Our target is alpha-acetolactate decarboxylase from Pediococcus.

Target sequence: MAKLFQHGTLAMLVDGLFGGTIDSNELLKHGDFGIGTAEGLNGELIVLNGVIYQALADGSVQKVNDEMLPFADVNWSKFENRVQVENANMQNVDQLLSKEAMFHNTFVAIKLTGTFDKVQTRVVEKQERPYPGLSETASQQKVFDAQTISGTVVGYYTPELFNGAGVAGMHLHFLDDKHQFGGHLLGFEATKAVLSWQILDGLDLELPTGDSEFMGHHPSSMEDVHQSISESEK

Starting minibinder: MSLFERTDRAIKGSNYEQLFQAPQELQGLMEFVAVAIARYGKDDPELRKELVKLFFQAQEMNSRANRAKFRALAREANQ

Backbone model:
Amino acid sequence: MAKLFQHGTLAMLVDGLFGGTIDSNELLKHGDFGIGTAEGLNGELIVLNGVIYQALADGSVQKVNDEMLPFADVNWSKFENRVQVENANMQNVDQLLSKEAMFHNTFVAIKLTGTFDKVQTRVVEKQERPYPGLSETASQQKVFDAQTISGTVVGYYTPELFNGAGVAGMHLHFLDDKHQFGGHLLGFEATKAVLSWQILDGLDLELPTGDSEFMGHHPSSMEDVHQSISESEK
Amino acid sequence: MSLFERTDRAIKGSNYEQLFQAPQELQGLMEFVAVAIARYGKDDPELRKELVKLFFQAQEMNSRANRAKFRALAREANQ
């Protein structure tokens, strides 16, 4: 019975709990395939074949060894379902997965391999204060483009039922075969690619209960949401 | 045109392809907002309020986009 192992939650990010709470070597005892984020949200993590890679805002990629991580999702890869996709892009892969696997109620591990005609990624970088246009300013994150590149799309589908513990929908990262280009996937085109998926039977959610900062913290998101709703109603 | 406006129009049927890309863009916004909260929110309570609001708006929009996507895919599957 295959499970998604998740350390931490996205709500912890809103509360500023970016400190590493799981050791990278301990994480790899729970899976060989996955995604995550680095301390301080400066970088995107890709776990592939039991190795953790970090795509950084300067466009580089490095291995992670003996590091502490605040959030990660991993599973043991057993991709028994696969198809070849012609002229693959975000839209038609999503459509194909929706027909081949039931996305409504299950976690699904997603892997796409091949030579990509185009790949576009984003790596989160801190922005200066522009209060009135935060959503527009955030869309100006570090965006990277590659052409004619072989690599792997890595990630998960989170069902709507579990929105809150995770983010509903597909969360995908990319890593090239040379381990020199990667990040949060924005889009791609491939003339031919192999799509693999693995339905996961459950969620193993680990909270950092050994961390005193986590245990003593009052989650501000509920208080701030209530205040925000009240203010917008006025 | 903002990300929220593009996503809302895609949900209403004006840009089918954006509906498949919107979750990735909205997740990027949520990550940016979390970094901003961590770095600036302690010293600026008004900014923190706006950033928390923006985070949950992006999360809700992502859910709306995913639901609209599945409705569109279900209609195509029944043809």

Every structure and binding outcome here is a computational prediction, not a measured result.

We begin in the binder's third helix, with arginine 67 to phenylalanine and lysine 69 to glutamate. Arg67 forms a salt bridge with the target's Glu160, and Lys69 forms one with its Asp94. Modeling suggests that the binder loses a great deal of affinity, and no reliable bound position emerges. Both bridges are given up and a negative charge would face Asp94, which probably explains it, though we cannot divide the blame.

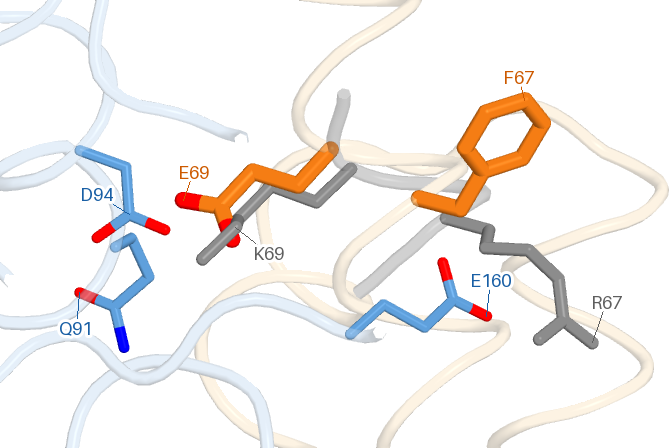
Arginine 67 to phenylalanine and lysine 69 to glutamate near the target's Glu160 and Asp94, with old side chains gray, new ones orange and target residues blue. In every panel, a dashed line is a polar contact in that particular model; the description keeps to bonds found in a majority of the models.

The starting design remains the current lead, and we try isoleucine 37 to valine with lysine 53 to threonine. Ile37, in the second helix, rests on the target's Val14; Lys53, in the third, lies against its Ser228. The pair seems to leave predicted affinity intact, so the lead stays. Val37 still reaches Val14, while Thr53 only grazes the target's Val225 and Ser228. This design apparently tolerates the shorter side chains.

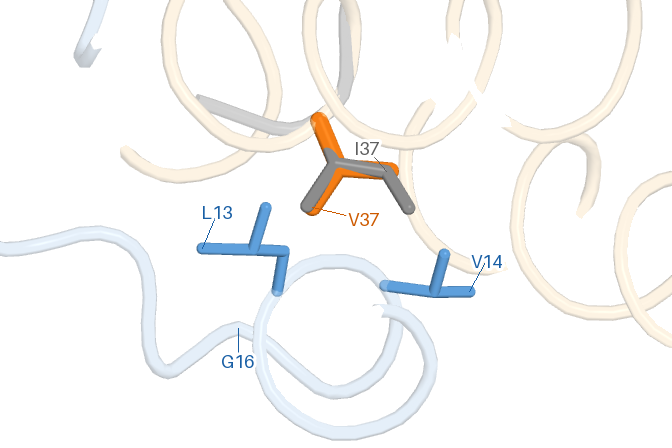
Isoleucine 37 to valine near the target's Leu13 and Val14, with the old binder laid onto the new pose.

Next comes leucine 3 to aspartate, in the first helix, where Leu3 has no lasting contact with the target. Set against the current lead, this variant is predicted to be a far weaker binder, and the model cannot place it with confidence. Interface contacts do not explain this. Perhaps the leucine helps hold the binder's own helices together, a job that suits a charged residue poorly.

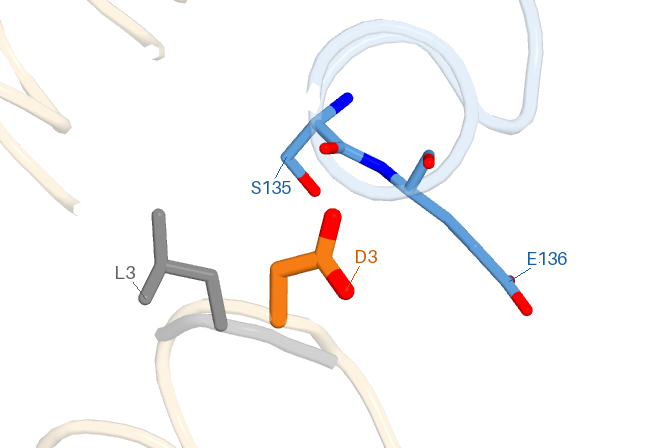
Leucine 3 to aspartate near the target's Ser135 and Glu136, with the variant laid onto the earlier pose.

One position earlier we have serine 2 to threonine, at a loop residue that just brushes the target's Ser135. Its predicted status is affinity retained, and the lead is unchanged. Thr2 makes no persistent contact, so the brush with Ser135 probably contributes little.

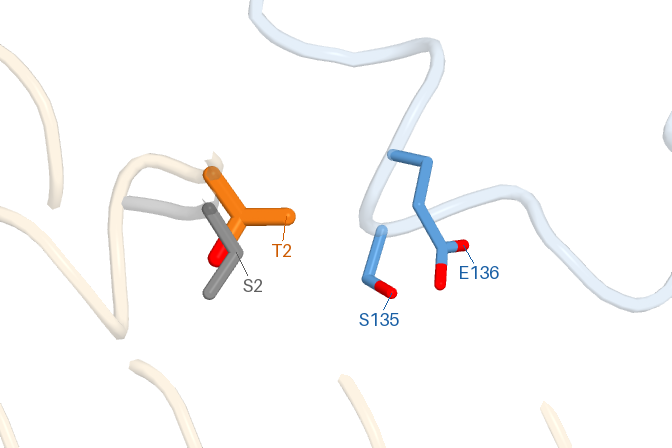
Serine 2 to threonine beside the target's Ser135 and Glu136.

Now take valine 35 to isoleucine with phenylalanine 55 to glutamate. Val35, in the second helix, nestles against the target's Leu41 and Val124, and Phe55, in the third, covers its Val14. With these on the binder, predicted binding is sharply down from the current lead, and there is no trustworthy pose to inspect. Burying a carboxylate against a hydrophobic patch is costly, which makes Glu55 the natural suspect, but the larger Ile35 could also crowd its site.

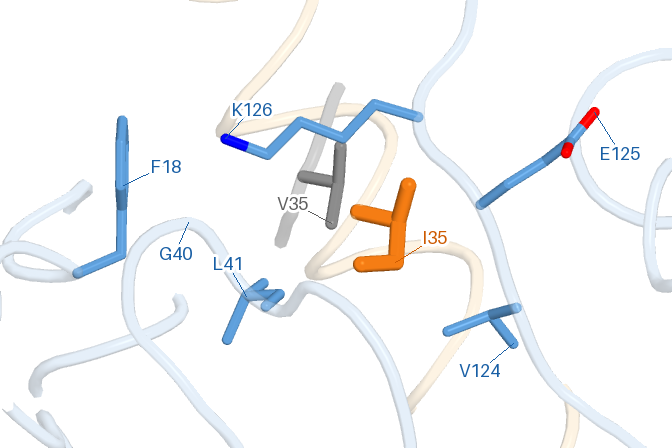
Valine 35 to isoleucine among the target's Phe18, Leu41, Val124 and Lys126.

The following variant changes leucine 47 to threonine and leucine 54 to isoleucine, both in the third helix. Leu47 skims the target's Arg129, and Leu54 leans on its Leu134. Modeling suggests that the binder keeps its affinity, and we keep the same lead. Thr47 settles against the target's Tyr131, and Ile54 preserves the Leu134 contact, plausibly because either isomer offers enough hydrophobic surface.

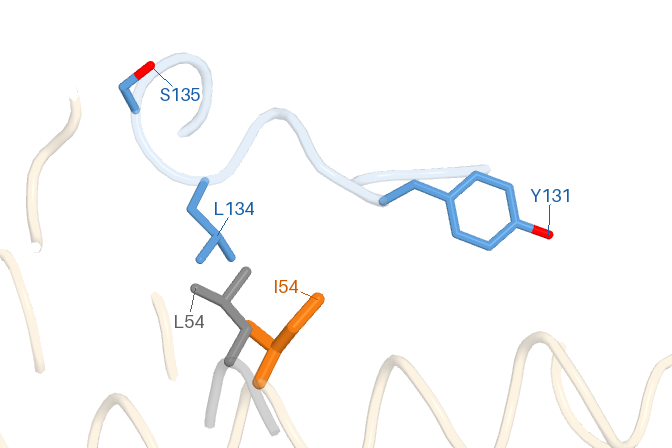
Leucine 54 to isoleucine near the target's Tyr131, Leu134 and Ser135.

We move to glutamine 21 to asparagine with asparagine 66 to glutamine. Gln21, in the second helix, is in marginal contact with the target's Leu186, while Asn66, in the third, hydrogen-bonds to the backbone of its Ala168. The exchange appears to leave computed affinity unchanged, and it is not adopted. Asn21 stays peripheral, and Gln66 lies against the target's Ala168 and Gly169, so packing may make up for the missing hydrogen bond.

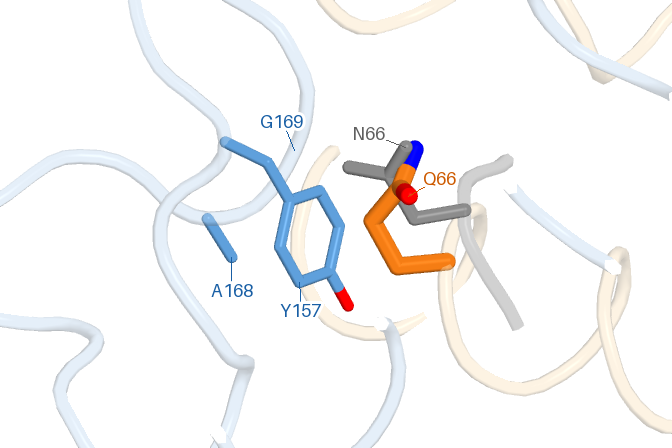
Asparagine 66 to glutamine near the target's Tyr157, Ala168 and Gly169.

Asparagine 66 to glutamine returns, now with glutamine 59 to methionine. Asn66 again starts with its bond to Ala168, and Gln59, in the same helix, scarcely reaches the target's Asn163. Compared with the current lead, this variant is a stronger binder in the model, and both mutations go forward. Met59 fits against Asn163, while Gln66 only lightly meets the target's Ala168, Gly169 and Met170. Since the previous variant with Gln66 was neutral, the flexible, nonpolar methionine is a plausible contributor, but it is never tested alone.

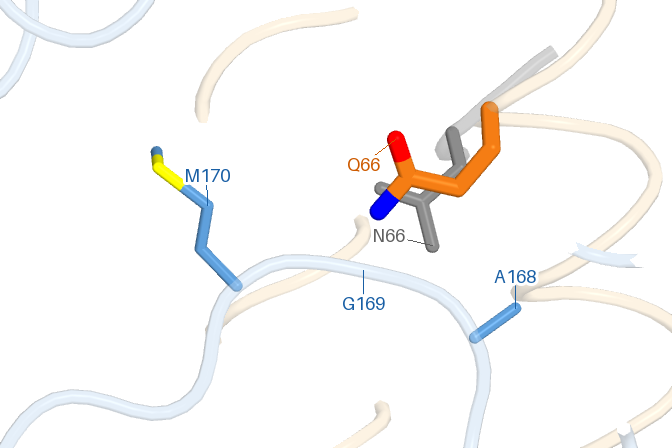
Asparagine 66 to glutamine beside the target's Ala168, Gly169 and Met170.

On this new lead we revisit serine 2 to threonine, with Ser2 now making no regular target contact. As for its status, predicted affinity matches the current lead, which stays in place. Thr2 also stays clear of the target, so its extra methyl group presumably has little to act on.

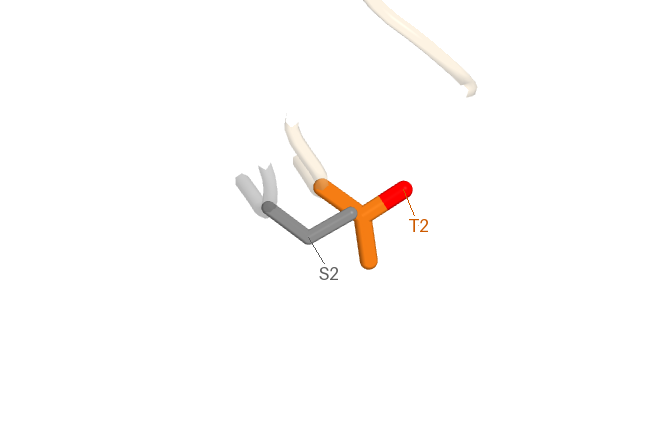
Serine 2 to threonine, with no target residue close enough to draw.

Then come phenylalanine 4 to tyrosine, in the first helix, and aspartate 43 to alanine, in the loop after the second. Neither original residue has a stable contact with the target. With this pair, modeled binding is down against the current lead. The replacements stay off the target too, so direct contacts give no explanation. Elsewhere, the binder's Ile37 and Arg39 lose the target's Phe18 and Lys126, respectively, which may reflect a change in how the binder holds its shape.

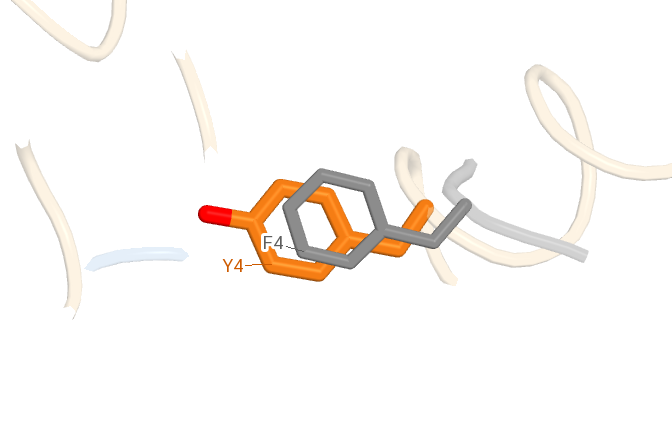
Phenylalanine 4 to tyrosine, with no target residue within drawing range.

Consider phenylalanine 20 to histidine with phenylalanine 56 to leucine. Phe20, in the second helix, spans the target's Met90, Gln91 and Asp94; Phe56, in the third, bridges its Val14 and Val225. Modeling suggests that the binder loses affinity. His20 keeps only Gln91, and Leu56 contacts the target's Met222 and Val225 but leaves Val14. Smaller side chains probably cover these surfaces less well, although either mutation could be responsible.

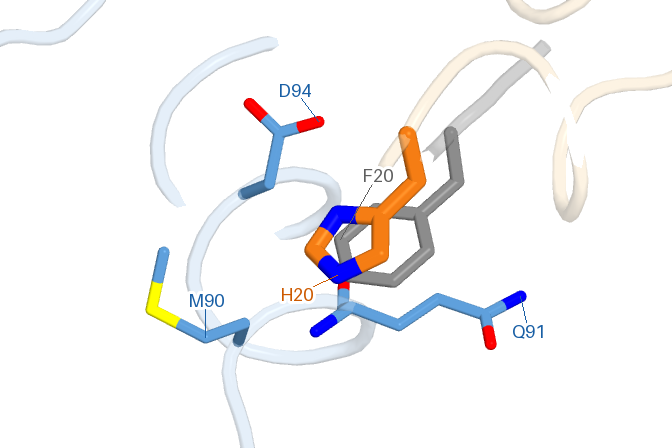
Phenylalanine 20 to histidine beside the target's Met90, Gln91 and Asp94.

Our next variant combines phenylalanine 32 to aspartate with phenylalanine 56 to tyrosine. Phe32, in the second helix, sits against the target's Leu134, Thr137 and Ala138, and Phe56 touches Val14 and Val225 as before. Together they seem to enhance predicted affinity, and this becomes the current lead. Asp32 forms a salt bridge with the target's Arg122 and contacts its Gln127, while Tyr56 keeps both valines. A charge paired with a nearby arginine may be worth more than the lost ring, though the tyrosine may share the credit.

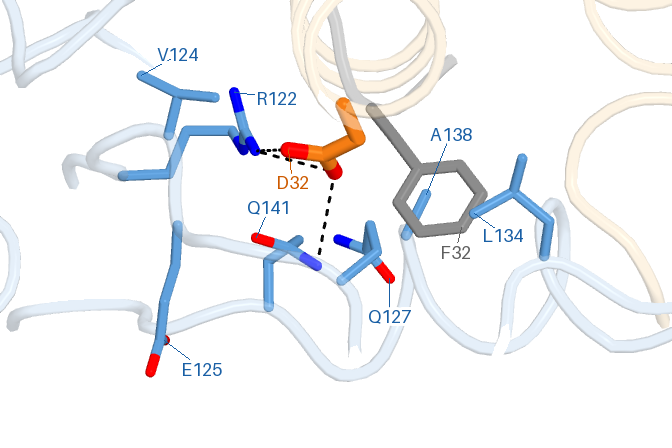
Phenylalanine 32 to aspartate near the target's Arg122, Gln127, Leu134 and Ala138.

Here is isoleucine 37 to valine by itself, with Ile37 still resting on the target's Val14. Set against the current lead, the variant is computed to be a weaker binder. Val37 retains that contact, but the binder's Val52 loses its own contact with Val14. Removing a methyl group may loosen this hydrophobic cluster. The same mutation was tolerated earlier alongside Thr53, so its cost seems to depend on the surrounding design.

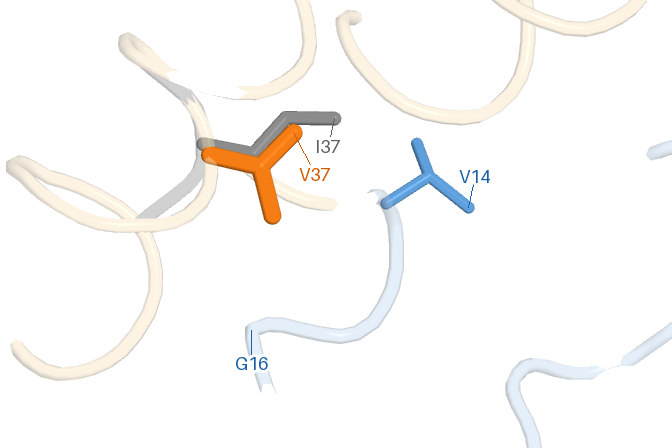
Isoleucine 37 to valine next to the target's Val14 and Gly16.

We turn to phenylalanine 20 to leucine with leucine 47 to glutamine. In the current lead, Phe20 lies across the target's Gln91 and Asp94, and Leu47 meets its Pro130. The predicted status here is diminished affinity. Leu20 still reaches both partners and adds the target's Met90, but Gln47 loses steady contact, and the binder's Tyr40 also lets go of Pro130. Weaker packing on that loop may be the cause, or leucine may be a poor substitute for the flat ring.

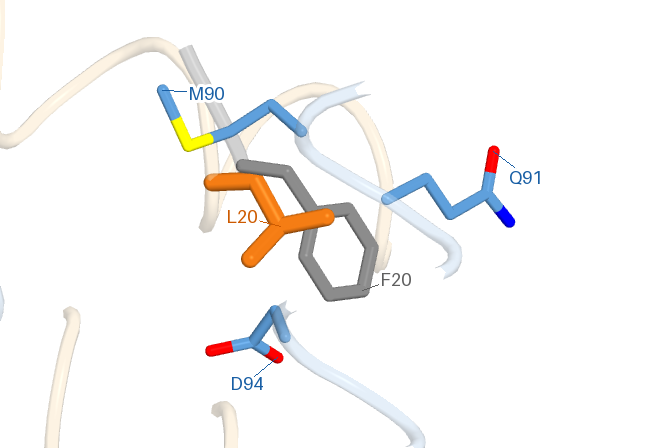
Phenylalanine 20 to leucine against the target's Met90, Gln91 and Asp94.

Late in the third helix we try alanine 74 to glutamate, where Ala74 makes no sustained target contact. With this mutation on the binder, predicted binding is up, and the variant takes over as current lead. Glu74 has no steady partner in this structure either, so its contacts do not account for the gain. Farther away, the binder's Gln24 trades a hydrogen bond to the target's Met170 backbone for bonds to the backbone of Leu172 and Leu185, suggesting a subtle change in seating.

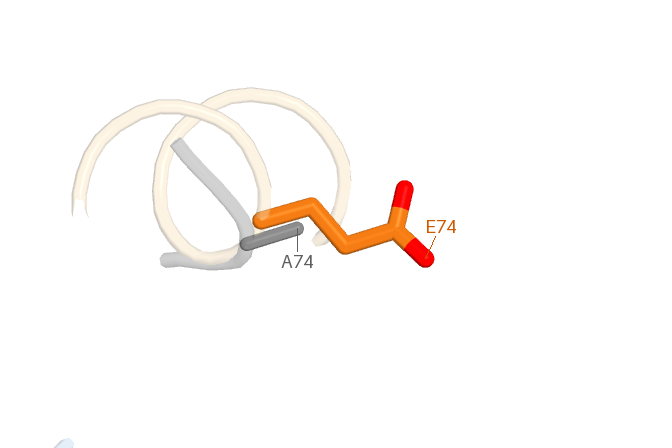
Alanine 74 to glutamate, with no target residue near enough to show.

Now we pair serine 2 to threonine with arginine 67 to lysine. Ser2 is off the interface, and Arg67 holds its salt bridge to the target's Glu160. Modeling suggests that the binder gains affinity, and both mutations enter the current lead. Lys67 keeps the bridge and also lays its side chain against Glu160, while the binder's Gln66 gains a hydrogen bond to the target's Ala168 backbone. Thr2 remains out of contact and was neutral in earlier designs, so the lysine is the likelier cause, perhaps by delivering the same charge with a closer fit.

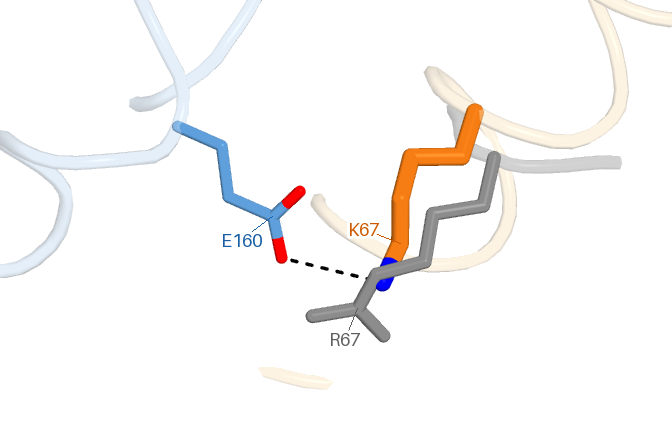
Arginine 67 to lysine beside the target's Glu160.

Another variant carries glycine 28 to aspartate and glutamate 60 to aspartate. Gly28, in the second helix, lies just within reach of the target's Arg122, Gln141 and His184; Glu60, in the third, grazes its Ser232. These mutations seem to diminish predicted affinity severely. Asp28 hydrogen-bonds to His184 and, through its backbone, to Arg122, while Asp60 has no lasting contact. The whole binder shifts, however, and its Gln24 loses hydrogen bonds to the target's Leu172 and His184. There may be too little room for a side chain at 28, although the pair leaves that unproven.

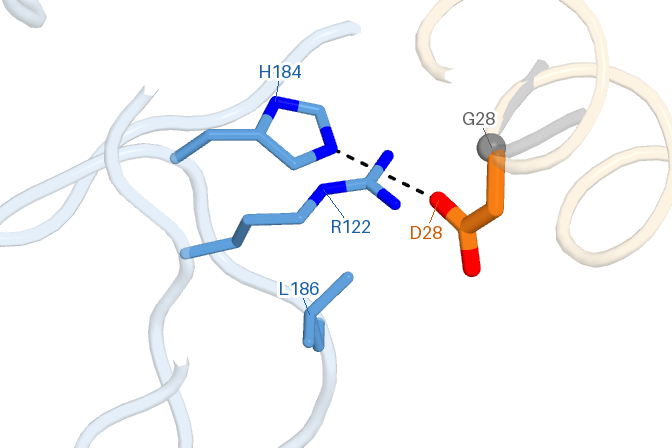
Glycine 28 to aspartate near the target's Arg122, His184 and Leu186, with the old binder laid onto the new pose.

Back in the third helix, we change leucine 73 to phenylalanine, where Leu73 sits on the target's Asp94 and Gln95. Relative to the current lead, this variant is predicted to bind more weakly. Phe73 keeps those contacts and adds the target's Ser98, yet the binder's Gln24 loses hydrogen bonds to the target's Leu172, His184 and Leu185. The bulkier ring may nudge the binder out of its preferred seat.

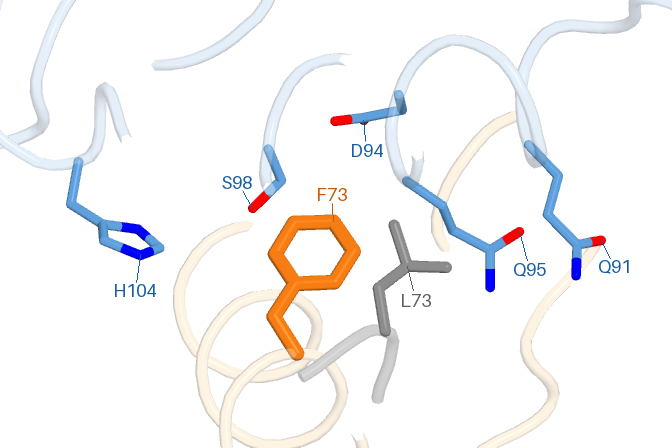
Leucine 73 to phenylalanine near the target's Asp94, Gln95 and Ser98.

The best design overall is therefore the lead carrying Thr2, Asp32, Tyr56, Met59, Gln66, Lys67 and Glu74. It is predicted to bind far better than the start, with a confidently modeled interface in which Glu74 now hydrogen-bonds to the target's His104.

Final sequence: MTLFERTDRAIKGSNYEQLFQAPQELQGLMEDVAVAIARYGKDDPELRKELVKLFYQAMEMNSRAQKAKFRALEREANQ

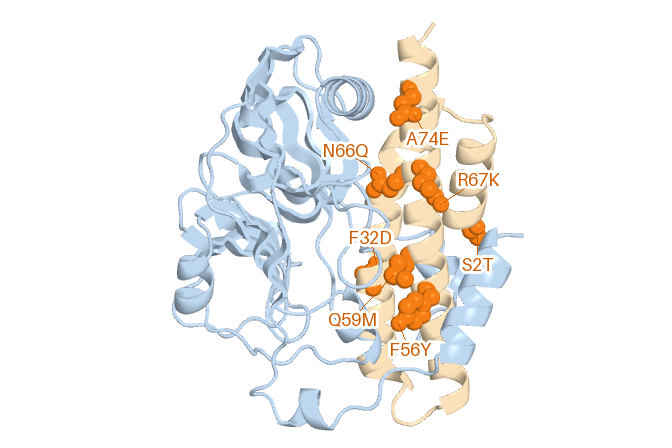
The final complex, with the target pale blue, the binder pale orange and side chains that differ from the start as orange spheres.

So what does this target want? The predictions favor a binder whose second and third helices cover the target's Leu10, Val14 and Phe18 with nonpolar side chains: Ala34, Ile37, Ala38, Val52, Phe55 and an aromatic ring at 56. They also favor keeping the binder's Val35 against Leu41, Phe20 over Gln91 and Asp94, and Met59 by Asn163.

Around that packing, the favored designs match the target's charges, with aspartate at binder position 32 for Arg122 and lysines at 67 and 69 for Glu160 and Asp94. Glutamines at 24 and 66 supply hydrogen bonds to the target's backbone, around Leu172 and Leu185 for the first and Ala168 for the second, and glutamate is preferred to alanine at 74.

The predictions argue against a charge at binder positions 3 or 55, giving up the positive charges at 67 and 69, shrinking the rings at 20 and 56, and adding bulk at 28 or 73, though several of these warnings rest on paired mutations. Above all, they favor judging a new contact by what happens to the rest of the interface.